# Side-chain replacements in an antibody Fv against toxin HicA

The site on toxin HicA posed a problem of mixed chemistry. Its helix and strands were rich in lysine and arginine, which carry positive charges at the ends of long hydrocarbon stems. A binder covering such a surface must accommodate both parts of these side chains while displacing the water around them.

Target: MRKLRDIKGREVVKAFMKTGGVKRKGKGDHINIKMPNGQIITIPESKKIKIGLLKAAIRKAGLTEEEFIELL

Starting Fv: VH: QVQLVQSGAEVKKPGASVKVSCKGSGYTIADHDLHWVRQAPGQRLEWIGEILPDLGFPYYNQKFKGRVTLTVDISASTAYMELSSLRSEDTAVYYCARYNKDSSSLSYFDVWGQGTLVTVSS VL: DVVMTQSPLSLPVTPGEPASISCRSSQSLVDDGGKIYLNWYLQKPGQSPQLLIYGASNRFSGVPDRFSGSGSGTDFTLKISRVEAEDVGVYYCMQDLQVPYTFGQGTKVEIK

Folding the sequences together gives this model.
Amino acid sequence: MRKLRDIKGREVVKAFMKTGGVKRKGKGDHINIKMPNGQIITIPESKKIKIGLLKAAIRKAGLTEEEFIELL
Amino acid sequence: QVQLVQSGAEVKKPGASVKVSCKGSGYTIADHDLHWVRQAPGQRLEWIGEILPDLGFPYYNQKFKGRVTLTVDISASTAYMELSSLRSEDTAVYYCARYNKDSSSLSYFDVWGQGTLVTVSS
Amino acid sequence: DVVMTQSPLSLPVTPGEPASISCRSSQSLVDDGGKIYLNWYLQKPGQSPQLLIYGASNRFSGVPDRFSGSGSGTDFTLKISRVEAEDVGVYYCMQDLQVPYTFGQGTKVEIK
């Protein structure tokens, strides 16, 4: 089973879009994703995402870590 | 010279499917997102969707709900758009376009394929 | 969806005269950092679209300096200082701030 390591921001963006998120460009390389639960999640697209930021984003998206991994 | 070369014109009947290819040369296809845009006769350009070739992940304009499939074969440097359940209103020129960014992350379609006319008639 | 509205839709011009095309968006095209996601494309007769202006005001490589873009927020303008015969075609504004990306109706520039 894949772990939450070496995940690029663009992979996170695409995983959240699979759940119905709508992407909108933000400051710099950041992408804002409006999730179906109404949350707006901001992800730096061009870099590997730090694990703490990733876990916070998954929780804000309303997903378990296992659910997120299945979307990769 | 960066180029996108598309497959030739197609004539299809309602209910059929069409698969248009888009071959990239002069660059590494995995380094740039590829978009598909169509233009019905006398109409505006209409965005169909994008594919991230490095991830194999497509995203579609919801207007095309379940009728469009975007794929990429990196080893062949070729992307494909398949549109199913064709209707007469799908008659259009279909373009692939390379998405690029400048140093400030402003973005644009810098290279377009020559277009593929798909005609849907009985 | 972001609705893009162009005016005029038809623009007959005399060669050597200026031309101006307006584009309005249904919501601001400016990101949180102040960048503007408004592009202009020209589609000459029988050809694929070609990029003219990106980021509202940046001329793409190889585009003549008679083309200029301006605007911010929801109101944008493309100007051609002296129209030449080779400038005929349909001009489209486009937003790539948020999906689905959307184009204006097009402005057909033609010689009268």
């Amino acid at each position: 089973m894949r772990k939450l390591r070496d995940i690029k921001g663009r992979e996170v963006v695409k995983a959240f879009m699979k759940t119905g998120g709508v992407k909108r460009k933000g400051k710099g390389d950041h992408i804002n994703i409006k999730m179906p639960n109404g949350q707006i999640i901001t992800i730096p697209e061009s870099k590997k995402i730090k694990i703490g930021l990733l876990k916070a984003a998954i929780r804000k998206a309303g997903l378990t870590e296992e659910e997120f991994i299945e979307l990769l | 010279q960066v180029q996108l070369v598309q497959s030739g014109a197609e004539v299809k009947k309602p209910g059929a499917s069409v698969k248009v290819s888009c071959k990239g040369s002069g660059y590494t296809i995995a380094d740039h997102d590829l978009h598909w845009v169509r233009q019905a006769p006398g109409q505006r350009l209409e965005w169909i969707g994008e594919i991230l070739p490095d991830l194999g992940f497509p995203y579609y304009n919801q207007k095309f709900k379940g009728r469009v499939t975007l794929t990429v074969d990196i080893s062949a440097s070729t992307a494909y758009m398949e549109l199913s359940s064709l209707r007469s209103e799908d008659t259009a020129v279909y373009y692939c376009a390379r998405y690029n960014k400048d140093s400030s992350s402003l973005s644009y379609f810098d290279v377009w394929g020559q277009g593929t006319l798909v005609t849907v008639s009985s | 969806d972001v609705v893009m509205t162009q005016s005029p839709l038809s623009l007959p011009v005399t060669p050597g005269e200026p031309a101006s095309i307006s584009c309005r968006s249904s919501q601001s095209l400016v990101d949180d950092g102040g960048k503007i996601y408004l592009n202009w494309y020209l589609q000459k007769p029988g050809q694929s679209p070609q990029l003219l202006i990106y980021g509202a005001s940046n001329r793409f490589s190889g585009v003549p300096d008679r083309f200029s873009g301006s605007g911010s927020g929801t109101d944008f303008t493309l100007k051609i200082s002296r129209v030449e015969a080779e400038d005929v075609g349909v001009y489209y504004c486009m937003q790539d701030l948020q999906v689905p990306y959307t184009f204006g109706q097009g402005t057909k520039v033609e010689i009268k």

All structures were modeled, so every effect on binding should be read as a prediction rather than a measurement. Numbering is sequential along each chain, and the binder's chains are labeled VH and VL.

## VH Asp33 to Asn

The predicted effect of VH Asp33 to Asn was strongly negative. In CDR-H1, the aspartate had formed a salt bridge with Arg10 on the target helix, and the mutant could not be placed reliably. Asparagine is similar in size but neutral, which suggested that the charge mattered.

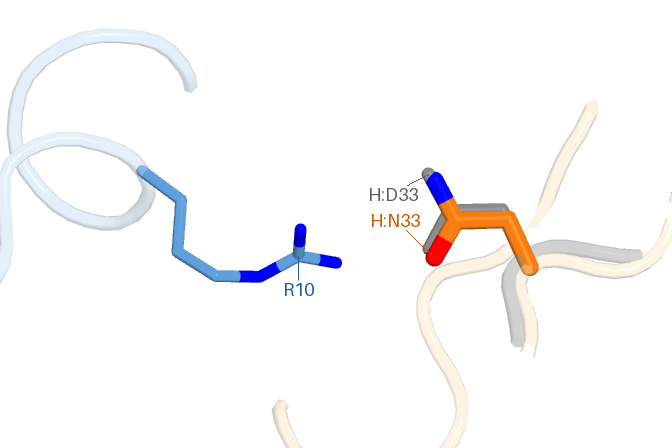
VH Asp33 to Asn is overlaid on the earlier pose, with the old side chain gray, the new one orange and target Arg10 blue. These views use one predicted model apiece and draw its polar contacts as dashes; some don't hold up in repeat predictions, and the text doesn't count them.

## VL Tyr101 to Arg

VL Tyr101 to Arg was expected to hurt greatly. This CDR-L3 tyrosine had only grazed target Lys23 and Lys25, yet the mutant had no dependable binding pose. A positive charge beside those lysines may have been repelled.

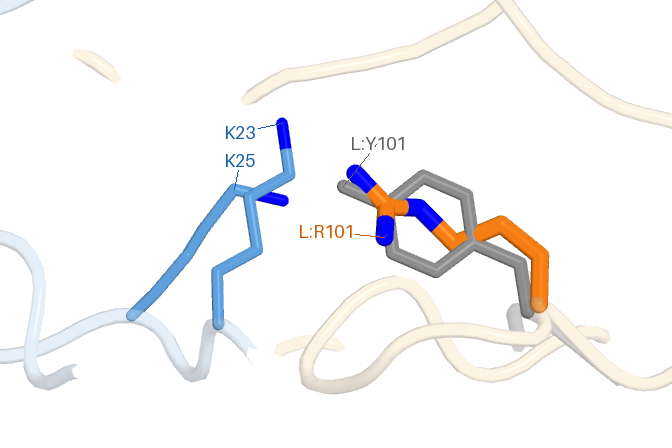
VL Tyr101 to Arg is overlaid on the earlier pose beside target Lys23 and Lys25.

## VH Glu50 to Arg

Changing VH Glu50 to Arg had a large negative predicted effect. The CDR-H2 glutamate had paired with target Lys23. Reversing its charge probably turned attraction into repulsion, although the mutant's position was too uncertain to show this.

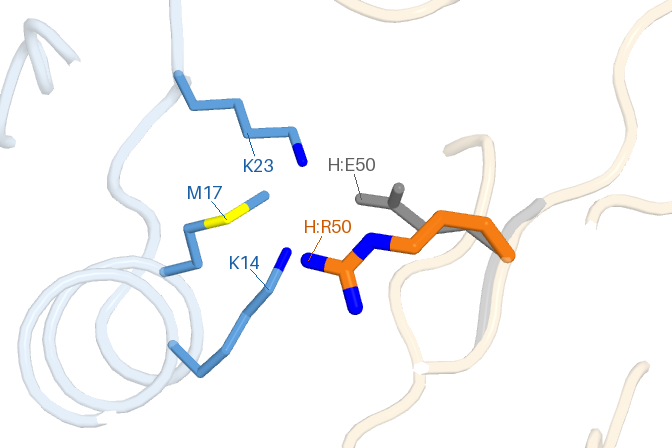
VH Glu50 to Arg is overlaid on the earlier pose near target Lys14, Met17 and Lys23.

## VL Asp32 to Gly

VL Asp32 to Gly was predicted to be about neutral, so the starting design remained the running best. The CDR-L1 aspartate had brushed target Lys27 and Asn32, and glycine kept only the faint contact with Lys27. An acid that merely lay near a lysine apparently contributed little.

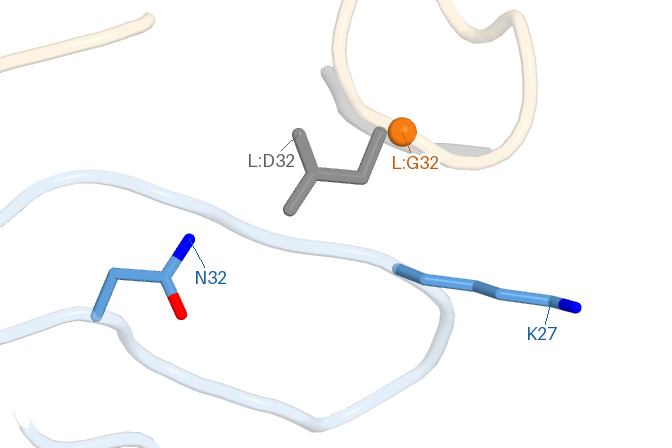
VL Asp32 to Gly is shown with target Lys27 and Asn32.

## VH Ser105 to Tyr

VH Ser105 to Tyr was expected to help, and this mutant became the running best. The CDR-H3 serine had made no consistent contact, whereas tyrosine rested against Gly28 and Asp29 in a target loop. Glycine leaves the backbone accessible, plausibly offering a surface for a flat ring.

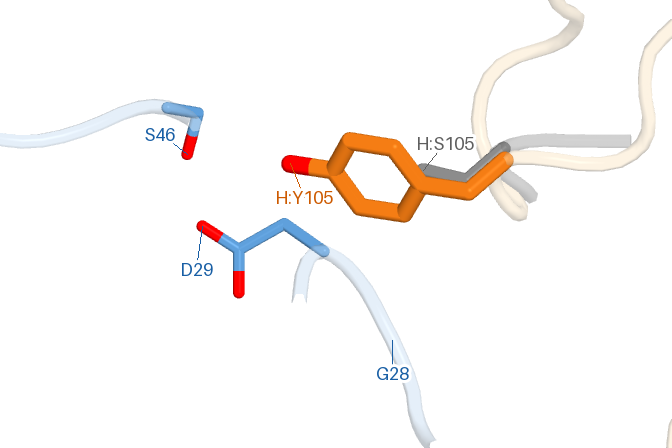
VH Ser105 to Tyr is shown with target Gly28, Asp29 and Ser46.

## VH Phe57 to Leu

For VH Phe57 to Leu, the predicted effect was negative. The CDR-H2 ring had spanned target Lys14, Met17 and Lys18, but leucine reached only Lys14. Nearby, VH Glu50 gained a salt bridge to that lysine and VH Leu52 packed against it, while VH Leu55 lost its packing and hydrogen bond there. The rearrangement apparently did not make up for the ring's coverage of the helix.

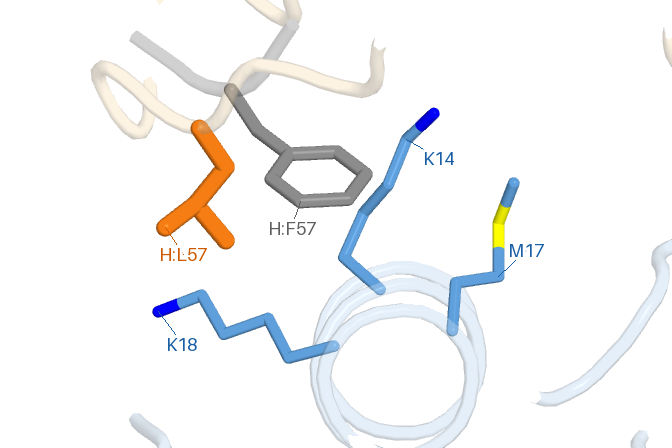
VH Phe57 to Leu is shown with target Lys14, Met17 and Lys18.

## VH Glu50 to Asp and VH Leu52 to Tyr

Together, VH Glu50 to Asp and VH Leu52 to Tyr were expected to hurt severely. The glutamate had bridged to target Lys23, and the leucine had lain against target Arg10. No reliable pose emerged for the mutant. The shorter acid, the larger ring or their combination could have been responsible.

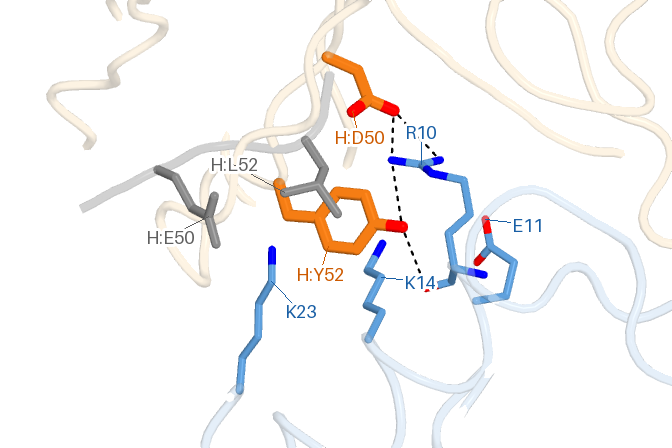
VH Glu50 to Asp and VH Leu52 to Tyr are shown with target Arg10, Glu11, Lys14 and Lys23.

## VH Leu52 to Glu

VH Leu52 to Glu had a strongly negative predicted effect. Where leucine had touched target Arg10, glutamate both packed and formed salt bridges with Arg10 and Lys14. However, VH Asp54 lost its bridge to Arg10, VH Leu55 its packing against Lys14, and VH Phe57 its contact with target Met17. The new acid seemed to compete with its neighbors, costing more than it supplied.

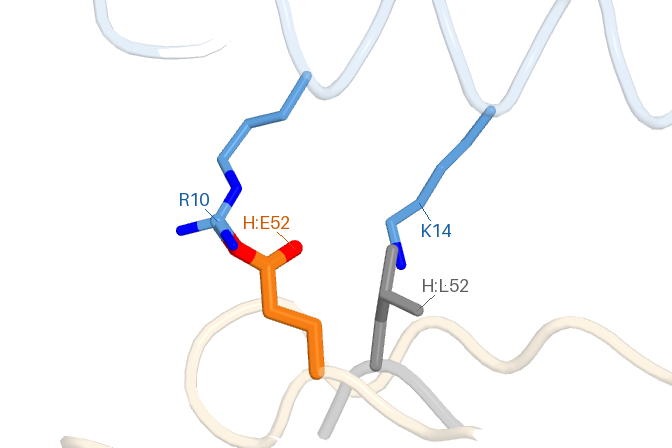
VH Leu52 to Glu is shown with target Arg10 and Lys14.

## VL Ser28 to Thr

Little change was predicted for VL Ser28 to Thr, and it was not kept. Either side chain at this CDR-L1 position only skimmed target Arg24, so the extra methyl group appeared to have little to act on.

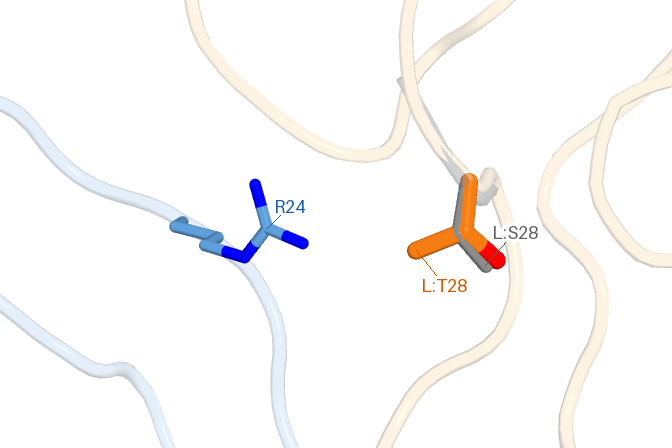
VL Ser28 to Thr is shown with target Arg24.

## VH Leu52 to Ile

The replacement VH Leu52 to Ile was expected to hurt. Leucine's packing against target Arg10 dwindled to a glancing contact. Isoleucine has the same volume but branches nearer the backbone, which probably put less of its bulk within reach of the helix.

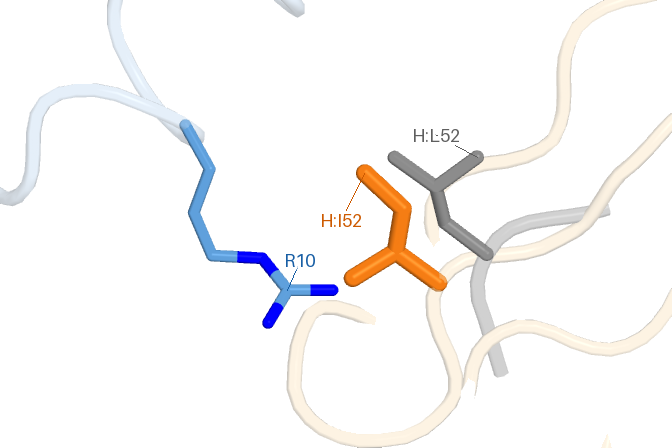
VH Leu52 to Ile is shown with target Arg10.

## VH Tyr105 to Phe and VL Gln98 to Glu

The joint predicted effect of VH Tyr105 to Phe and VL Gln98 to Glu was positive, and both entered the running best. Phenylalanine preserved the packing against target Gly28 and Asp29 without a hydroxyl. In CDR-L3, glutamate still lay along target Arg24 but exchanged glutamine's hydrogen bond for a salt bridge. That charge pair was a plausible source of the gain, although neither replacement was tested alone.

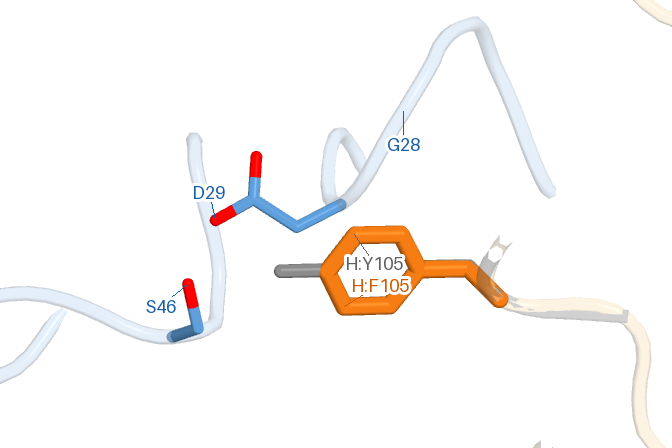
VH Tyr105 to Phe is shown with target Gly28, Asp29 and Ser46.

## VH Asp54 to Glu

Lengthening VH Asp54 to Glu had a negative predicted effect. The CDR-H2 acid kept its salt bridge with target Arg10 and gained another with target Lys8, so the contacts did not explain the result.

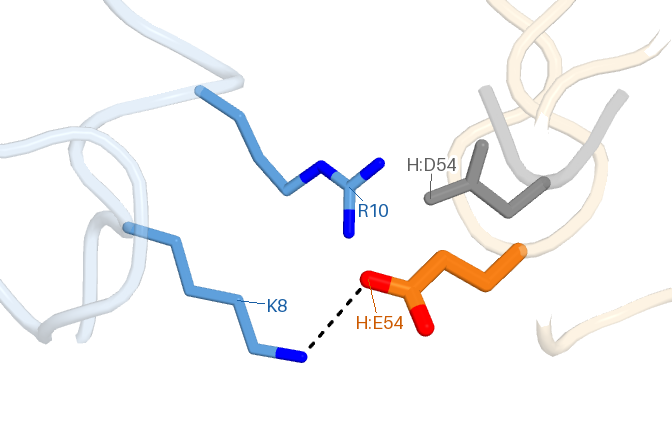
VH Asp54 to Glu is shown with target Lys8 and Arg10.

## VH Leu55 to Glu

VH Leu55 to Glu was expected to hurt. The CDR-H2 leucine had nestled against target Arg10, Glu11 and Lys14, with a backbone hydrogen bond to Lys14. Glutamate instead paired with target Lys8. VH Phe57 shifted from target Met17 and Lys18 to Arg10 and Glu11, VH Tyr59 met target Val13, and VH Asp33 lost its bridge to Arg10. The leucine may therefore have helped to align the binder on the helix.

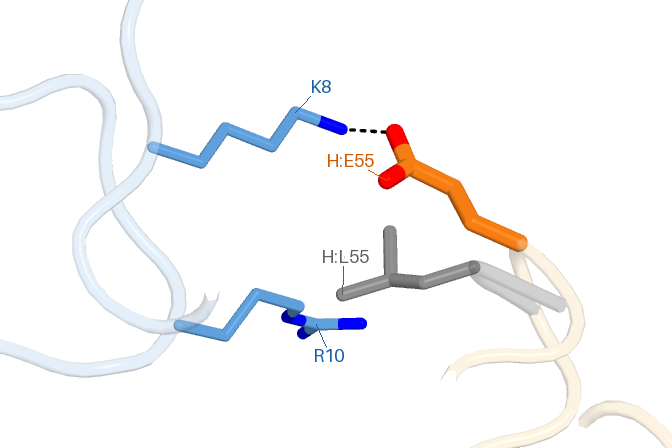
VH Leu55 to Glu is shown near target Lys8 and Arg10, with the old binder overlaid on the new pose.

## VH Leu55 to His

With VH Leu55 to His, the predicted effect was strongly negative. The mutant could not be positioned with confidence, leaving its contacts unknown. Like glutamate, the polar ring may have been a poor substitute for leucine against the stems of target Arg10, Glu11 and Lys14.

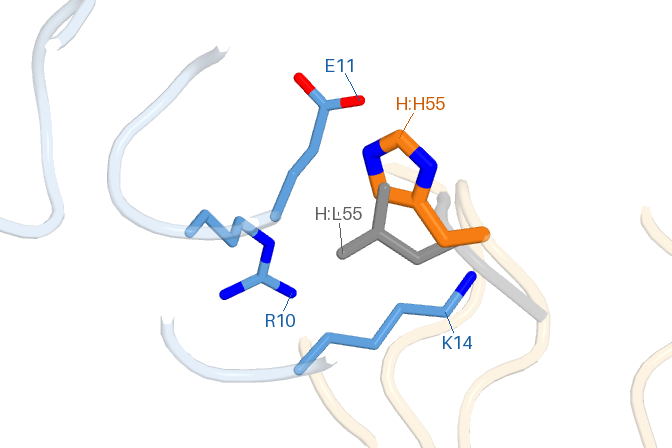
VH Leu55 to His is overlaid on the earlier pose beside target Arg10, Glu11 and Lys14.

## VL Leu97 to Asp

Changing VL Leu97 to Asp was expected to hurt. This CDR-L3 position kept its main-chain hydrogen bond with target Lys25 and added a salt bridge to its contact with target Arg24. VL Tyr37 also gained a hydrogen bond to the backbone of target Gly26. Lys25, however, lost both the leucine's packing and a hydrogen bond from VL Tyr101, suggesting that enclosing it mattered more than the new interactions.

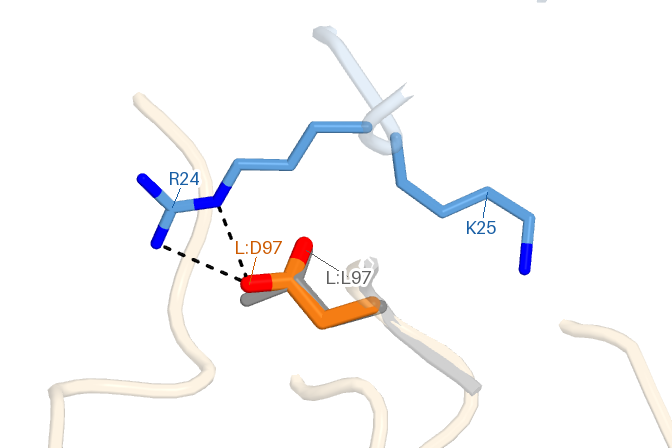
VL Leu97 to Asp is shown with target Arg24 and Lys25.

## VH Leu52 to Trp

VH Leu52 to Trp was expected to help greatly, and the mutant became the running best. Leucine had packed against target Arg10 alone, while tryptophan extended across Arg10, Val13, Lys14 and Met17. Its broad indole probably covered nonpolar helix surface that leucine and isoleucine left open, without glutamate's competing charge. The earlier tyrosine had come with VH Glu50 to Asp, so whether other rings would serve remained unsettled.

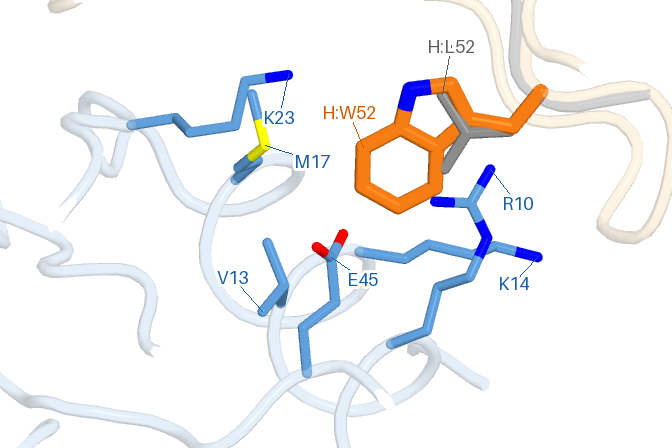
VH Leu52 to Trp is shown with target Arg10, Val13, Lys14, Met17, Lys23 and Glu45.

## The design with VH Trp52, VH Phe105 and VL Glu98

The best design overall carried VH Leu52 to Trp, VH Ser105 to Phe and VL Gln98 to Glu. Their combined predicted effect relative to the start was strongly positive, and the interface was modeled with confidence.

Final Fv: VH: QVQLVQSGAEVKKPGASVKVSCKGSGYTIADHDLHWVRQAPGQRLEWIGEIWPDLGFPYYNQKFKGRVTLTVDISASTAYMELSSLRSEDTAVYYCARYNKDSSFLSYFDVWGQGTLVTVSS VL: DVVMTQSPLSLPVTPGEPASISCRSSQSLVDDGGKIYLNWYLQKPGQSPQLLIYGASNRFSGVPDRFSGSGSGTDFTLKISRVEAEDVGVYYCMQDLEVPYTFGQGTKVEIK

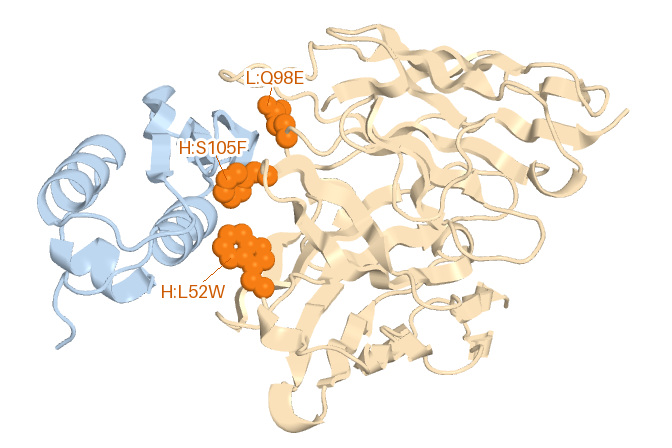
The final complex is shown with HicA pale blue, the Fv pale orange and the side chains that differ from the start as orange spheres.

Along the target helix, the predictions favored broad nonpolar coverage from VH Trp52, Leu55 and Phe57, with the short acids VH Asp33 and Asp54 paired to target Arg10. Along the strands, they favored a design that matched VH Glu50 to target Lys23, VL Glu98 to target Arg24 and VL Asp96, which was never varied, to target Lys25. VL Leu97 and Tyr101 helped to enclose that last lysine, while an aromatic ring at VH position 105 suited the target loop at Gly28 and Asp29.

The predictions disfavored removing established charge pairs, placing arginine near the target's lysines, and shrinking or reshaping the nonpolar side chains so that they covered less of the helix. Despite the site's positive charge, they also disfavored acids in place of the leucines at VH 52, VH 55 and VL 97, where new salt bridges came at the expense of existing contacts.